# Substitutions in a nanobody modelled against a thermonuclease family protein

The starting design is a 126-residue nanobody (VHH) that sits against a helix and a neighbouring strand of a thermonuclease family protein from a Gammaproteobacteria bacterium. Every structure here, like every gain or loss in binding, is a computational estimate rather than a measurement.

Target sequence: MCTVAGHLPGRVVRVLDGDRIVIDQRGVQTQVALAGIDAPELNQPWGQTAAAELYRTLGGAFVVVETATGNRNGVYGRIVFESRDIALDLLRLGLAWSTEPRDPGDARPHPYNVAEESARAARRGLWSDPTPIPPWEWRRHGPDAAD

Starting design: QVQLVESGGGLVQAGGSLRLSCAASGRTLGLVTRGWFRQAPGKEREIVGAINWFNGNTYYADSVRGRVTISRDYAQNTVYLQMNSLKPEDTAVYYCAAKNTFEFELGTEPEDYDYWGQGTQVTVSS

The two are predicted to dock like this:
Amino acid sequence: MCTVAGHLPGRVVRVLDGDRIVIDQRGVQTQVALAGIDAPELNQPWGQTAAAELYRTLGGAFVVVETATGNRNGVYGRIVFESRDIALDLLRLGLAWSTEPRDPGDARPHPYNVAEESARAARRGLWSDPTPIPPWEWRRHGPDAAD
Amino acid sequence: QVQLVESGGGLVQAGGSLRLSCAASGRTLGLVTRGWFRQAPGKEREIVGAINWFNGNTYYADSVRGRVTISRDYAQNTVYLQMNSLKPEDTAVYYCAAKNTFEFELGTEPEDYDYWGQGTQVTVSS
């Protein structure tokens, strides 16, 4: 796994869904996916709510995306905004799933997994539904699925 | 489904004031830009103004700047167009519109907007 951290600055110009945005740097637009989470699709229950929360939180701000790869056509990255990890906030609100590995024997679970479990325990957001459909399942069988 | 319903149109004397309302219903969370357009007889639909639902930023067309104010009421899911110092040239059908795209730029062209109300007539007599 490559551990080279990149930094991609830009102004948020569009939120595509609860875990993807577009940033603009001097006219060059880059799609950024929030690493470590998967939010409901826009046409999925809670999808509009997750996108709206991301939109409200970022507010068209200038951000610096911390990337694991240097590809400018589309990147996975982490955004810390006003001292808050944005993906972590979404997990705590019950607006995304963590995609970090889970190991029941791990003495130090990833903070994203902890945040998701906290949202589940409090029945926040999508966890108020007893059987929420995760986005990877929605993409396979939902309205957007290829035949 | 999204529905936009305008109200408050009518006949008003030149120099008068009128407040239009646009109530939104249905799946409205993604309606981040809401706007007012108007169309006078024989003319193309033109923007009057727009507001970002979340941050409150506004745009007003030059022809109405200083005479109109757009405001929002979160609880009623409603935007208002307050028009003052009305002129006969303001006579038109006024339309409420909304963008269902999480963008931060306000749209000023009719093709930027996804949903439209049925319109309400405003007539300003001299």
């Amino acid at each position: 796994m490559c551990t080279v951290a990149g930094h991609l600055p830009g102004r948020v110009v569009r939120v595509l869904d609860g875990d993807r945005i577009v940033i603009d740097q001097r006219g060059v637009q880059t799609q950024v996916a929030l690493a470590g989470i998967d939010a409901p699709e826009l046409n999925q229950p809670w999808g509009q709510t997750a996108a709206a929360e991301l939109y409200r939180t970022l507010g068209g701000a200038f951000v610096v995306v911390e990337t694991a790869t240097g590809n400018r056509n589309g990147v996975y990255g982490r955004i810390v905004f006003e001292s808050r990890d944005i993906a972590l906030d979404l997990l705590r609100l019950g607006l995304a799933w963590s995609t970090e590995p889970r190991d029941p024997g791990d003495a130090r679970p990833h903070p994203y997994n902890v945040a998701e479990e906290s949202a589940r325990a409090a029945r926040r957001g999508l966890w108020s539904d007893p059987t929420p459909i995760p986005p990877w399942e929605w993409r396979r069988h939902g309205p957007d699925a290829a035949d | 489904q999204v529905q936009l319903v305008e109200s408050g149109g009518g006949l008003v004397q030149a120099g008068g004031s009128l407040r239009l309302s646009c109530a939104a219903s249905g799946r409205t969370l993604g309606l981040v830009t809401r706007g007012w357009f108007r169309q006078a007889p024989g003319k193309e639909r033109e923007i009057v103004g727009a507001i970002n639902w979340f941050n409150g930023n506004t745009y007003y067309a030059d022809s109405v700047r200083g005479r109109v104010t757009i405001s929002r009421d979160y609880a009623q899911n409603t935007v208002y167009l307050q028009m003052n110092s009305l002129k006969p040239e303001d006579t038109a059908v006024y339309y409420c519109a909304a963008k269902n795209t999480f963008e931060f730029e306000l749209g000023t062209e009719p093709e930027d907007y996804d949903y439209w109300g049925q319109g309400t007539q405003v007539t300003v007599s001299s």

Residues are numbered sequentially along each chain, not by an antibody scheme. The binder's CDR1 and CDR2 face the helix: Leu29 rests on target Gln48 and Thr49, while Val32, Asn52 and Phe54 gather around target Tyr55. CDR3 follows the strand, with backbone hydrogen bonds from binder Phe102 to target Val15 and from binder Phe104 to target Val13. Between them, binder Glu103 forms a salt bridge with target Arg14.

Each mutant is built on, and compared with, the working design, meaning the best so far. All substitutions are in the binder.

## 1. L29I and V32A

Leu29 lies against target Gln48 and Thr49, and Val32 against Tyr55. It seems from the prediction that this pair of substitutions is unfavorable to binding, so the starting design stays.

Ile29 and Ala32 touch the same target residues as their predecessors. The contacts therefore do not explain the decline.

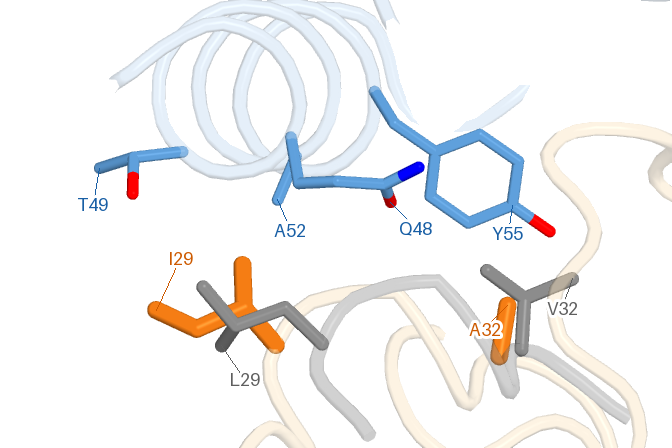
L29I and V32A beside target Gln48, Thr49, Ala52 and Tyr55, with old side chains gray, new ones orange and target residues blue. These views use one predicted model apiece and draw its polar contacts as dashes; the text goes by what most predictions agree on, which may be fewer bonds.

## 2. N52F, F54H and T101I

Asn52 hydrogen-bonds to target Tyr55, Phe54 packs against Ala52 and Tyr55, and Thr101 touches Arg14. According to the prediction, these substitutions make the binder far worse at holding the target, and they are discarded.

The mutant cannot be placed reliably, so its contacts are unknown. Phenylalanine cannot supply the side-chain hydrogen bond at 52, and histidine offers a smaller, more polar ring at 54. Either could matter, as could Ile101.

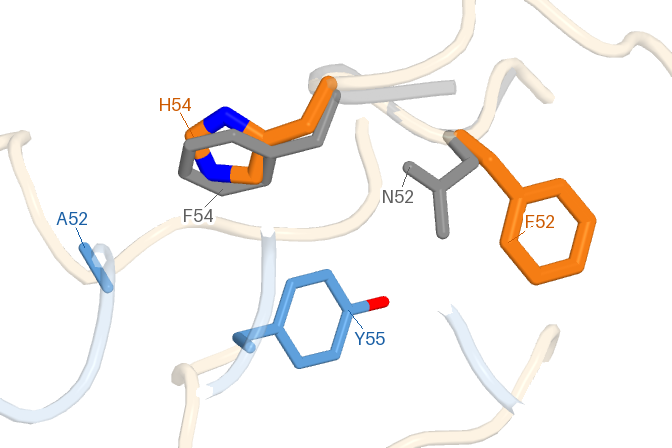
N52F and F54H, overlaid on the earlier pose, near target Ala52 and Tyr55.

## 3. V32A, F54Y and F104L

Val32 touches target Tyr55, and Phe54 touches Ala52 and Tyr55. Phe104 spreads over Val12, Val13, Tyr55, Gly59 and Gly60. These substitutions, spanning all three CDRs, greatly strengthen predicted binding, and the mutant becomes the working design.

Ala32 and Tyr54 retain the earlier contacts, and Tyr54 also comes to reach target Arg56. Leu104 keeps the backbone bond to Val13 and packs against Val13, Tyr55 and Gly60, giving up Val12 and Gly59. A compact aliphatic side chain may fit between strand and helix more comfortably than a ring, although no substitution is isolated. V32A also appears in mutant 1, so it does not guarantee a gain.

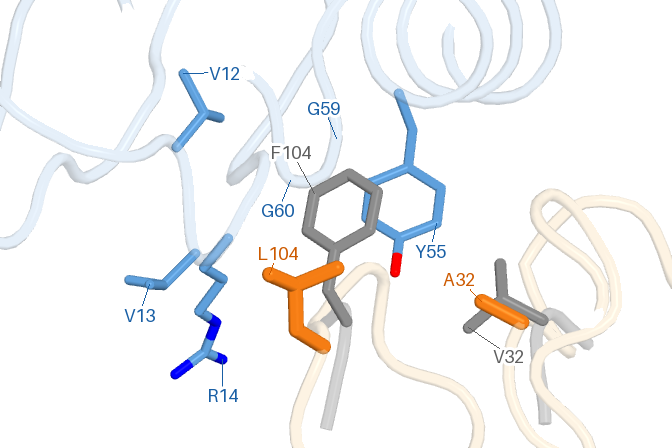
F104L and V32A with target Val12, Val13, Arg14, Tyr55, Gly59 and Gly60.

## 4. R27L and F102Y

In the working design, Arg27 hydrogen-bonds to the backbone of target Leu42. Phe102 bonds to the Val15 backbone and packs among Val15, Ala51, Ala52 and Tyr55. In the model, this pair of substitutions favors binding, and both are carried forward.

Leu27 has no persistent contact with the target. Tyr102 preserves the interactions of the phenylalanine and adds hydrogen bonds to the backbone and side chain of target Gln48. The likely advantage is that its ring occupies the hydrophobic patch while its hydroxyl finds a polar partner at the edge, though R27L may also contribute.

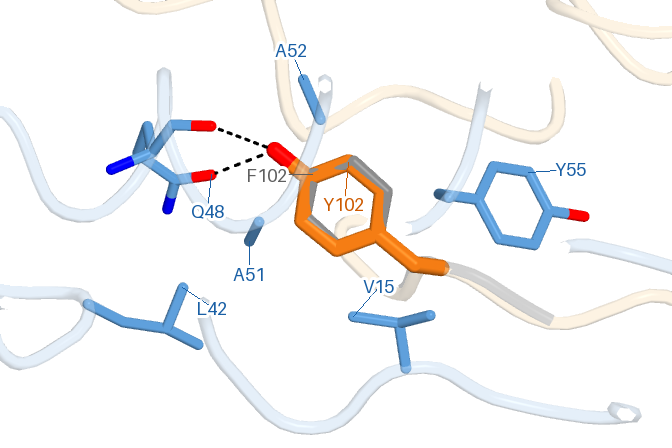
F102Y with target Val15, Leu42, Gln48, Ala51, Ala52 and Tyr55.

## 5. L29I, Y54M and Y102M

Leu29 now touches target Gln48, Thr49 and Ala52. Tyr54 covers Ala52, Tyr55 and Arg56, while Tyr102 links Val15 to the helix. It seems that these substitutions are highly unfavorable to predicted binding, and none is kept.

No dependable pose emerges. Methionine is hydrophobic but flexible, and it lacks both the flat face and the hydroxyl of tyrosine. Losing two rings at once may leave the helix poorly supported.

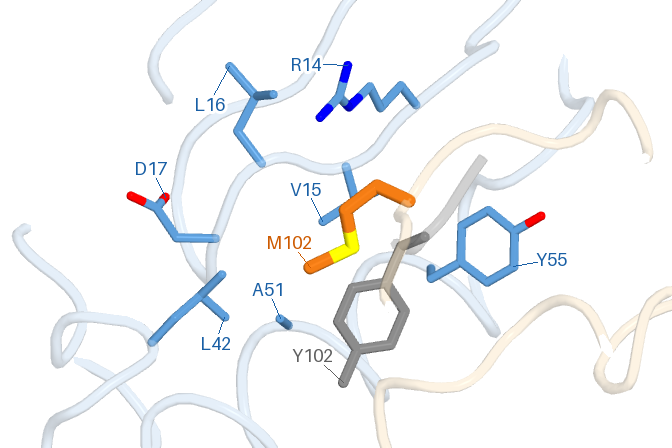
Y102M, overlaid on the earlier pose, near target Arg14, Val15, Leu16, Ala51 and Tyr55.

## 6. N52D and Y102Q

Asn52 hydrogen-bonds to target Tyr55, and Tyr102 combines packing around Val15 with bonds to Gln48. According to the prediction, the pair leaves the binder much less able to hold the target. The working design is unchanged.

The position of the mutant on the target is uncertain. Aspartate keeps the shape of asparagine while adding a charge. Glutamine can form hydrogen bonds but cannot reproduce a ring's packing, which makes Y102Q the more plausible cause.

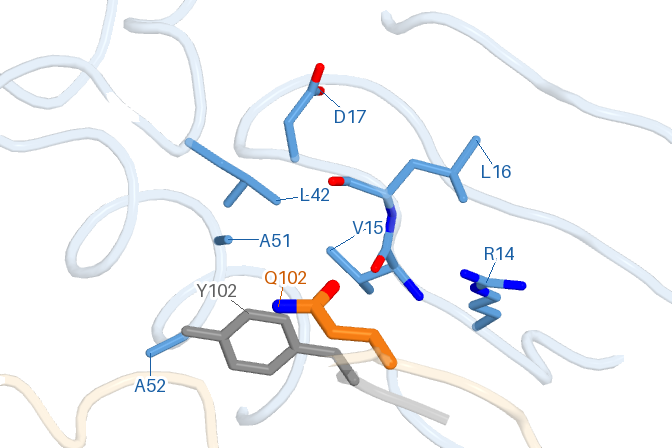
Y102Q, overlaid on the earlier pose, near target Arg14, Val15, Leu16, Ala51 and Ala52.

## 7. N52R and L104M

Asn52 and Leu104 both contact target Tyr55, and Leu104 also meets Val13 and Gly60. These CDR2 and CDR3 substitutions sharply weaken modelled binding and are set aside.

The model settles on no trustworthy arrangement. Arginine may be too long for the space beside Tyr55, and methionine lacks leucine's branched shape, but the two effects cannot be separated.

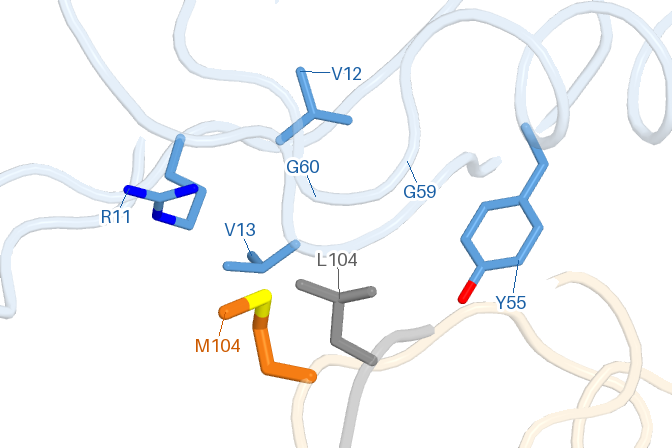
L104M, overlaid on the earlier pose, near target Val12, Val13, Tyr55, Gly59 and Gly60.

## 8. Y102F and L104Y

Tyr102 hydrogen-bonds to target Gln48, and Leu104 packs against Val13, Tyr55 and Gly60. This pair within the binding region is computed to disfavor binding strongly, and the working design stands.

Phe102 keeps its packing and backbone bond but loses the bonds to Gln48. Tyr104 touches Val13, Gly59 and Gly60 and no longer meets Tyr55. Elsewhere, binder Glu103 stops packing against target Arg14, while the backbone of binder Gly30 gains a bond to Gln48. The missing hydroxyl at 102 and the extra bulk at 104 may both be costly.

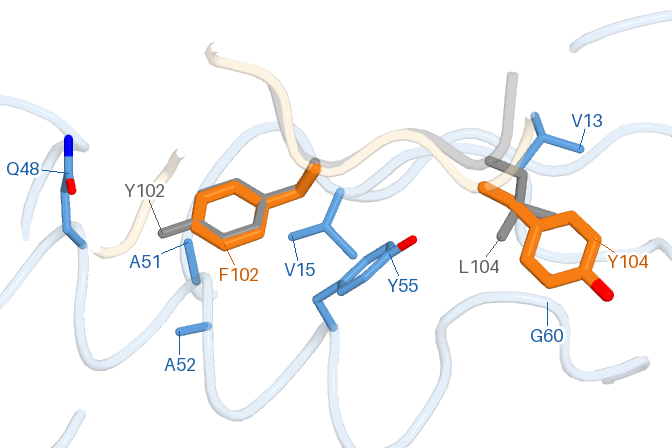
Y102F and L104Y with target Val13, Val15, Gln48, Ala51, Tyr55 and Gly60.

## 9. Y102F and L104F

These substitutions restore the starting phenylalanines in place of Tyr102, which bonds to target Gln48, and Leu104, which rests on Val13, Tyr55 and Gly60. The reversion appears very unfavorable to binding in the model and is not adopted.

The bonds from 102 to Gln48 disappear again. Phe104 regains Val12 and Gly59, and binder Leu27 and Gly30 pick up contacts with Gln48. A broader footprint thus need not mean a better design. The result supports Tyr102 and Leu104 as a pair without dividing the credit between them.

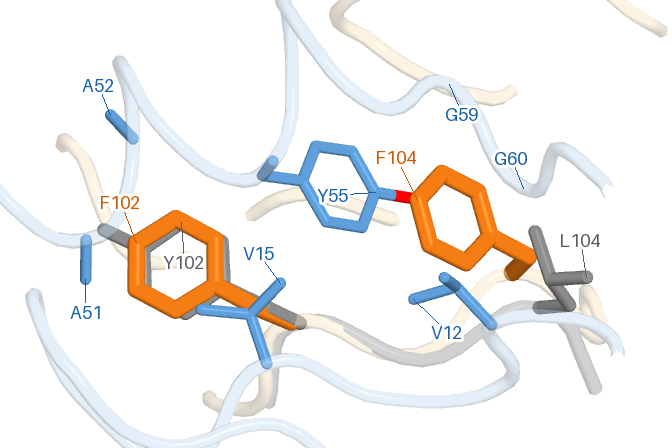
Y102F and L104F with target Val12, Val15, Ala51, Tyr55, Gly59 and Gly60.

## 10. N52P and Y102W

Asn52 bonds to target Tyr55, and the Tyr102 ring lies among Val15, Ala51, Ala52 and Tyr55. The prediction has this mutant holding the target far less well, so it is dropped.

Its binding mode is unresolved. Proline removes the polar side chain and constrains the CDR2 backbone. Tryptophan is aromatic, but it may be too wide for the site and has no hydroxyl to offer Gln48.

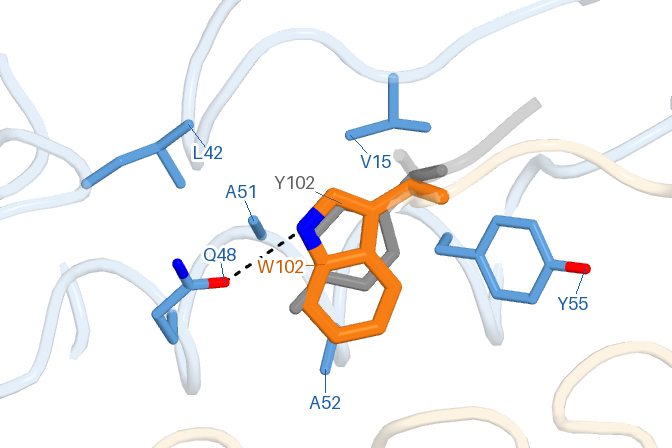
Y102W with target Val15, Leu42, Gln48, Ala51, Ala52 and Tyr55.

## 11. A32V and Y54Q

Ala32 only grazes target Tyr55, whereas Tyr54 lies across Ala52, Tyr55 and Arg56. These CDR1 and CDR2 substitutions greatly weaken predicted binding, and neither is retained.

No new contacts can be assigned with confidence. Valine is accommodated at 32 in the starting design, so the loss of the ring at 54 is the likelier cause, although this is not tested alone.

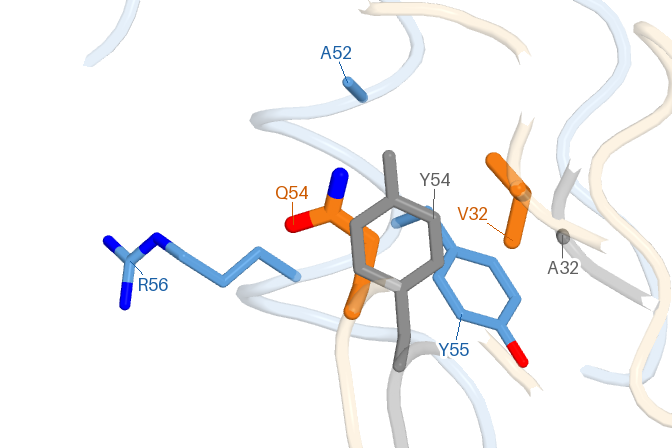
Y54Q and A32V beside target Ala52, Tyr55 and Arg56.

## 12. T101W, Y102F and L104I

Thr101 now only brushes target Arg14, Tyr102 bonds to Gln48, and Leu104 sits against Val13, Tyr55 and Gly60. Together, these substitutions within CDR3 are expected to disfavor binding strongly. The working design remains in place.

The complex is too uncertain to interpret. Besides removing the hydroxyl at 102, the mutant puts a large ring at 101 and a β-branched side chain at 104, which might disturb the backbone pairing with the target strand.

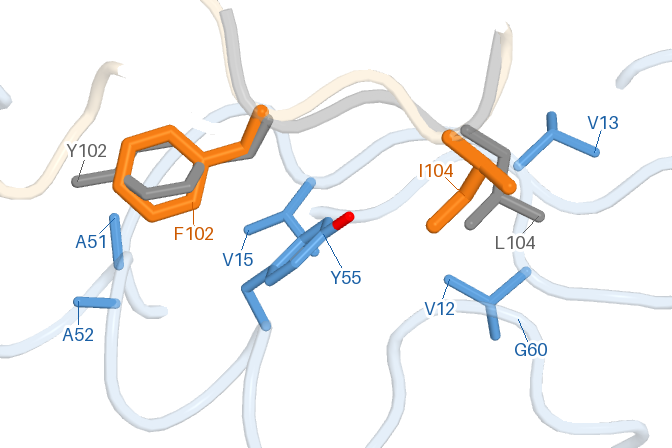
Y102F and L104I with target Val12, Val13, Val15, Ala51, Tyr55 and Gly60.

## 13. L29F and Y102W

Leu29 and Tyr102 both contact target Gln48 and Ala52, with Leu29 also touching Thr49. It seems that enlarging both is highly unfavorable to modelled binding, and the mutant is not pursued.

As in mutant 10, which shares Trp102, no reliable pose is found. Crowding against the helix is a possible reason, though tryptophan is never tried on its own.

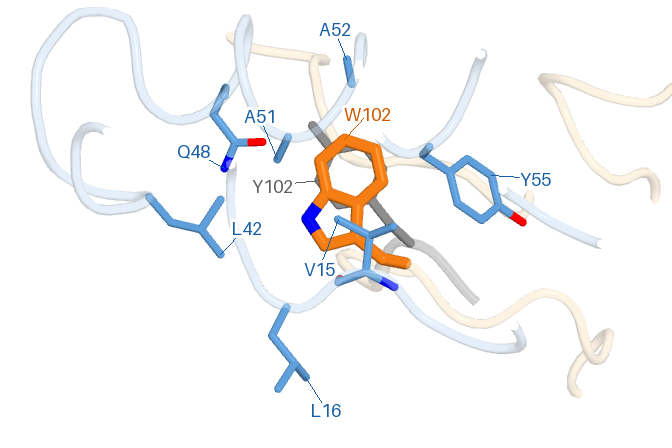
Y102W, overlaid on the earlier pose, near target Val15, Leu42, Gln48, Ala51 and Tyr55.

## 14. L29G and L104D

Leu29 covers target Gln48, Thr49 and Ala52, and Leu104 covers Val13, Tyr55 and Gly60. According to the prediction, these substitutions make the binder much worse at holding the target, and both leucines stay.

The mutant has no well-defined placement. Glycine removes the packing side chain at one end of the interface, while aspartate brings a charge to a largely nonpolar surface at the other. Both changes probably cost hydrophobic contact.

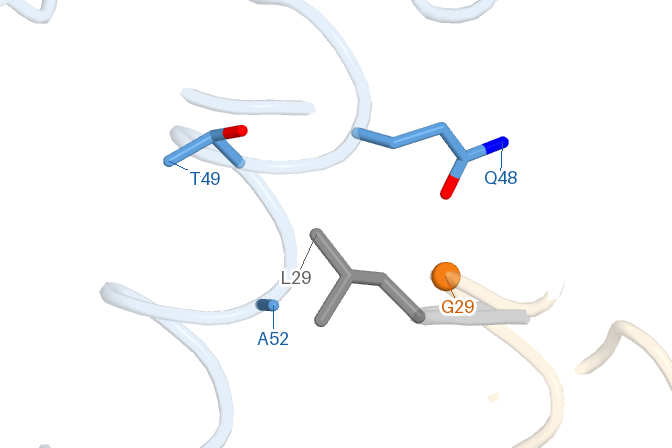
L29G, overlaid on the earlier pose, near target Gln48, Thr49 and Ala52.

## 15. G30A and N52D

Gly30 makes only marginal contact with target Gln48, and Asn52 hydrogen-bonds to Tyr55. These CDR1 and CDR2 substitutions strengthen predicted binding, and the mutant becomes the working design.

Ala30 remains at the fringe of the interface, while Asp52 keeps the hydrogen bond and also packs against Tyr55. A carboxylate is a good acceptor for a tyrosine hydroxyl, and alanine may stiffen CDR1, so either could contribute. The tolerance of Asp52 here also points to Y102Q as the main liability in mutant 6.

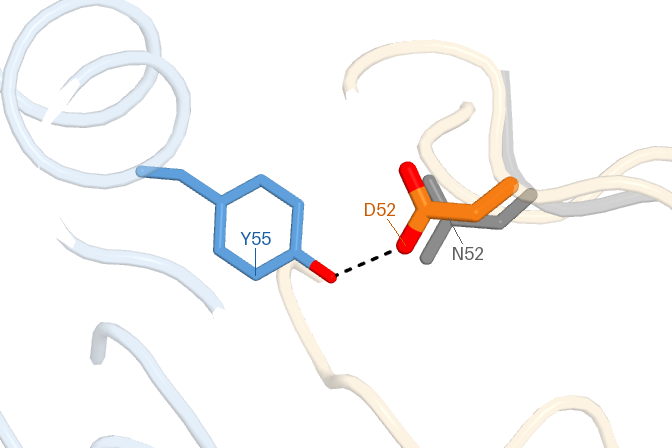
N52D beside target Tyr55.

## The final design and what the target favors

Mutant 15 is the best design overall. It carries R27L, G30A, V32A, N52D, F54Y, F102Y and F104L, has a confidently modelled interface, and is predicted to bind far better than the starting design.

Final design: QVQLVESGGGLVQAGGSLRLSCAASGLTLALATRGWFRQAPGKEREIVGAIDWYNGNTYYADSVRGRVTISRDYAQNTVYLQMNSLKPEDTAVYYCAAKNTYELELGTEPEDYDYWGQGTQVTVSS

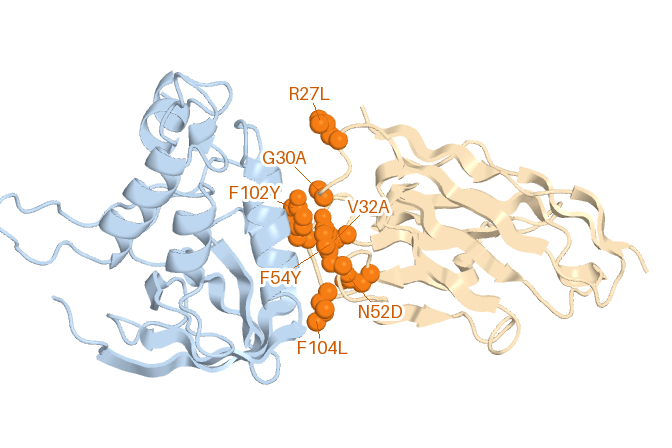
The final complex, with the target pale blue, the binder pale orange and side chains that differ from the start shown as orange spheres.

The predictions favor a CDR3 that pairs its backbone with target Val13 and Val15. Tyrosine suits binder position 102, where it packs between strand and helix and hydrogen-bonds to Gln48. Leucine suits 104, against Val13 and Gly60. Glu103, which is never varied, supplies the salt bridge to Arg14.

Along the helix, the favored binder keeps Leu29 on target Gln48, Thr49 and Ala52. It surrounds target Tyr55 with a small residue at 32, a short hydrogen-bond acceptor at 52 and an aromatic ring, here tyrosine, at 54.

Since substitutions are always combined, the warnings for single positions are inferences. The predictions argue against removing the rings at 54 or 102, putting tryptophan at 102, placing bulky residues or proline at 52, and exchanging the leucines at 29 and 104 for the alternatives tried, even similar hydrophobic ones.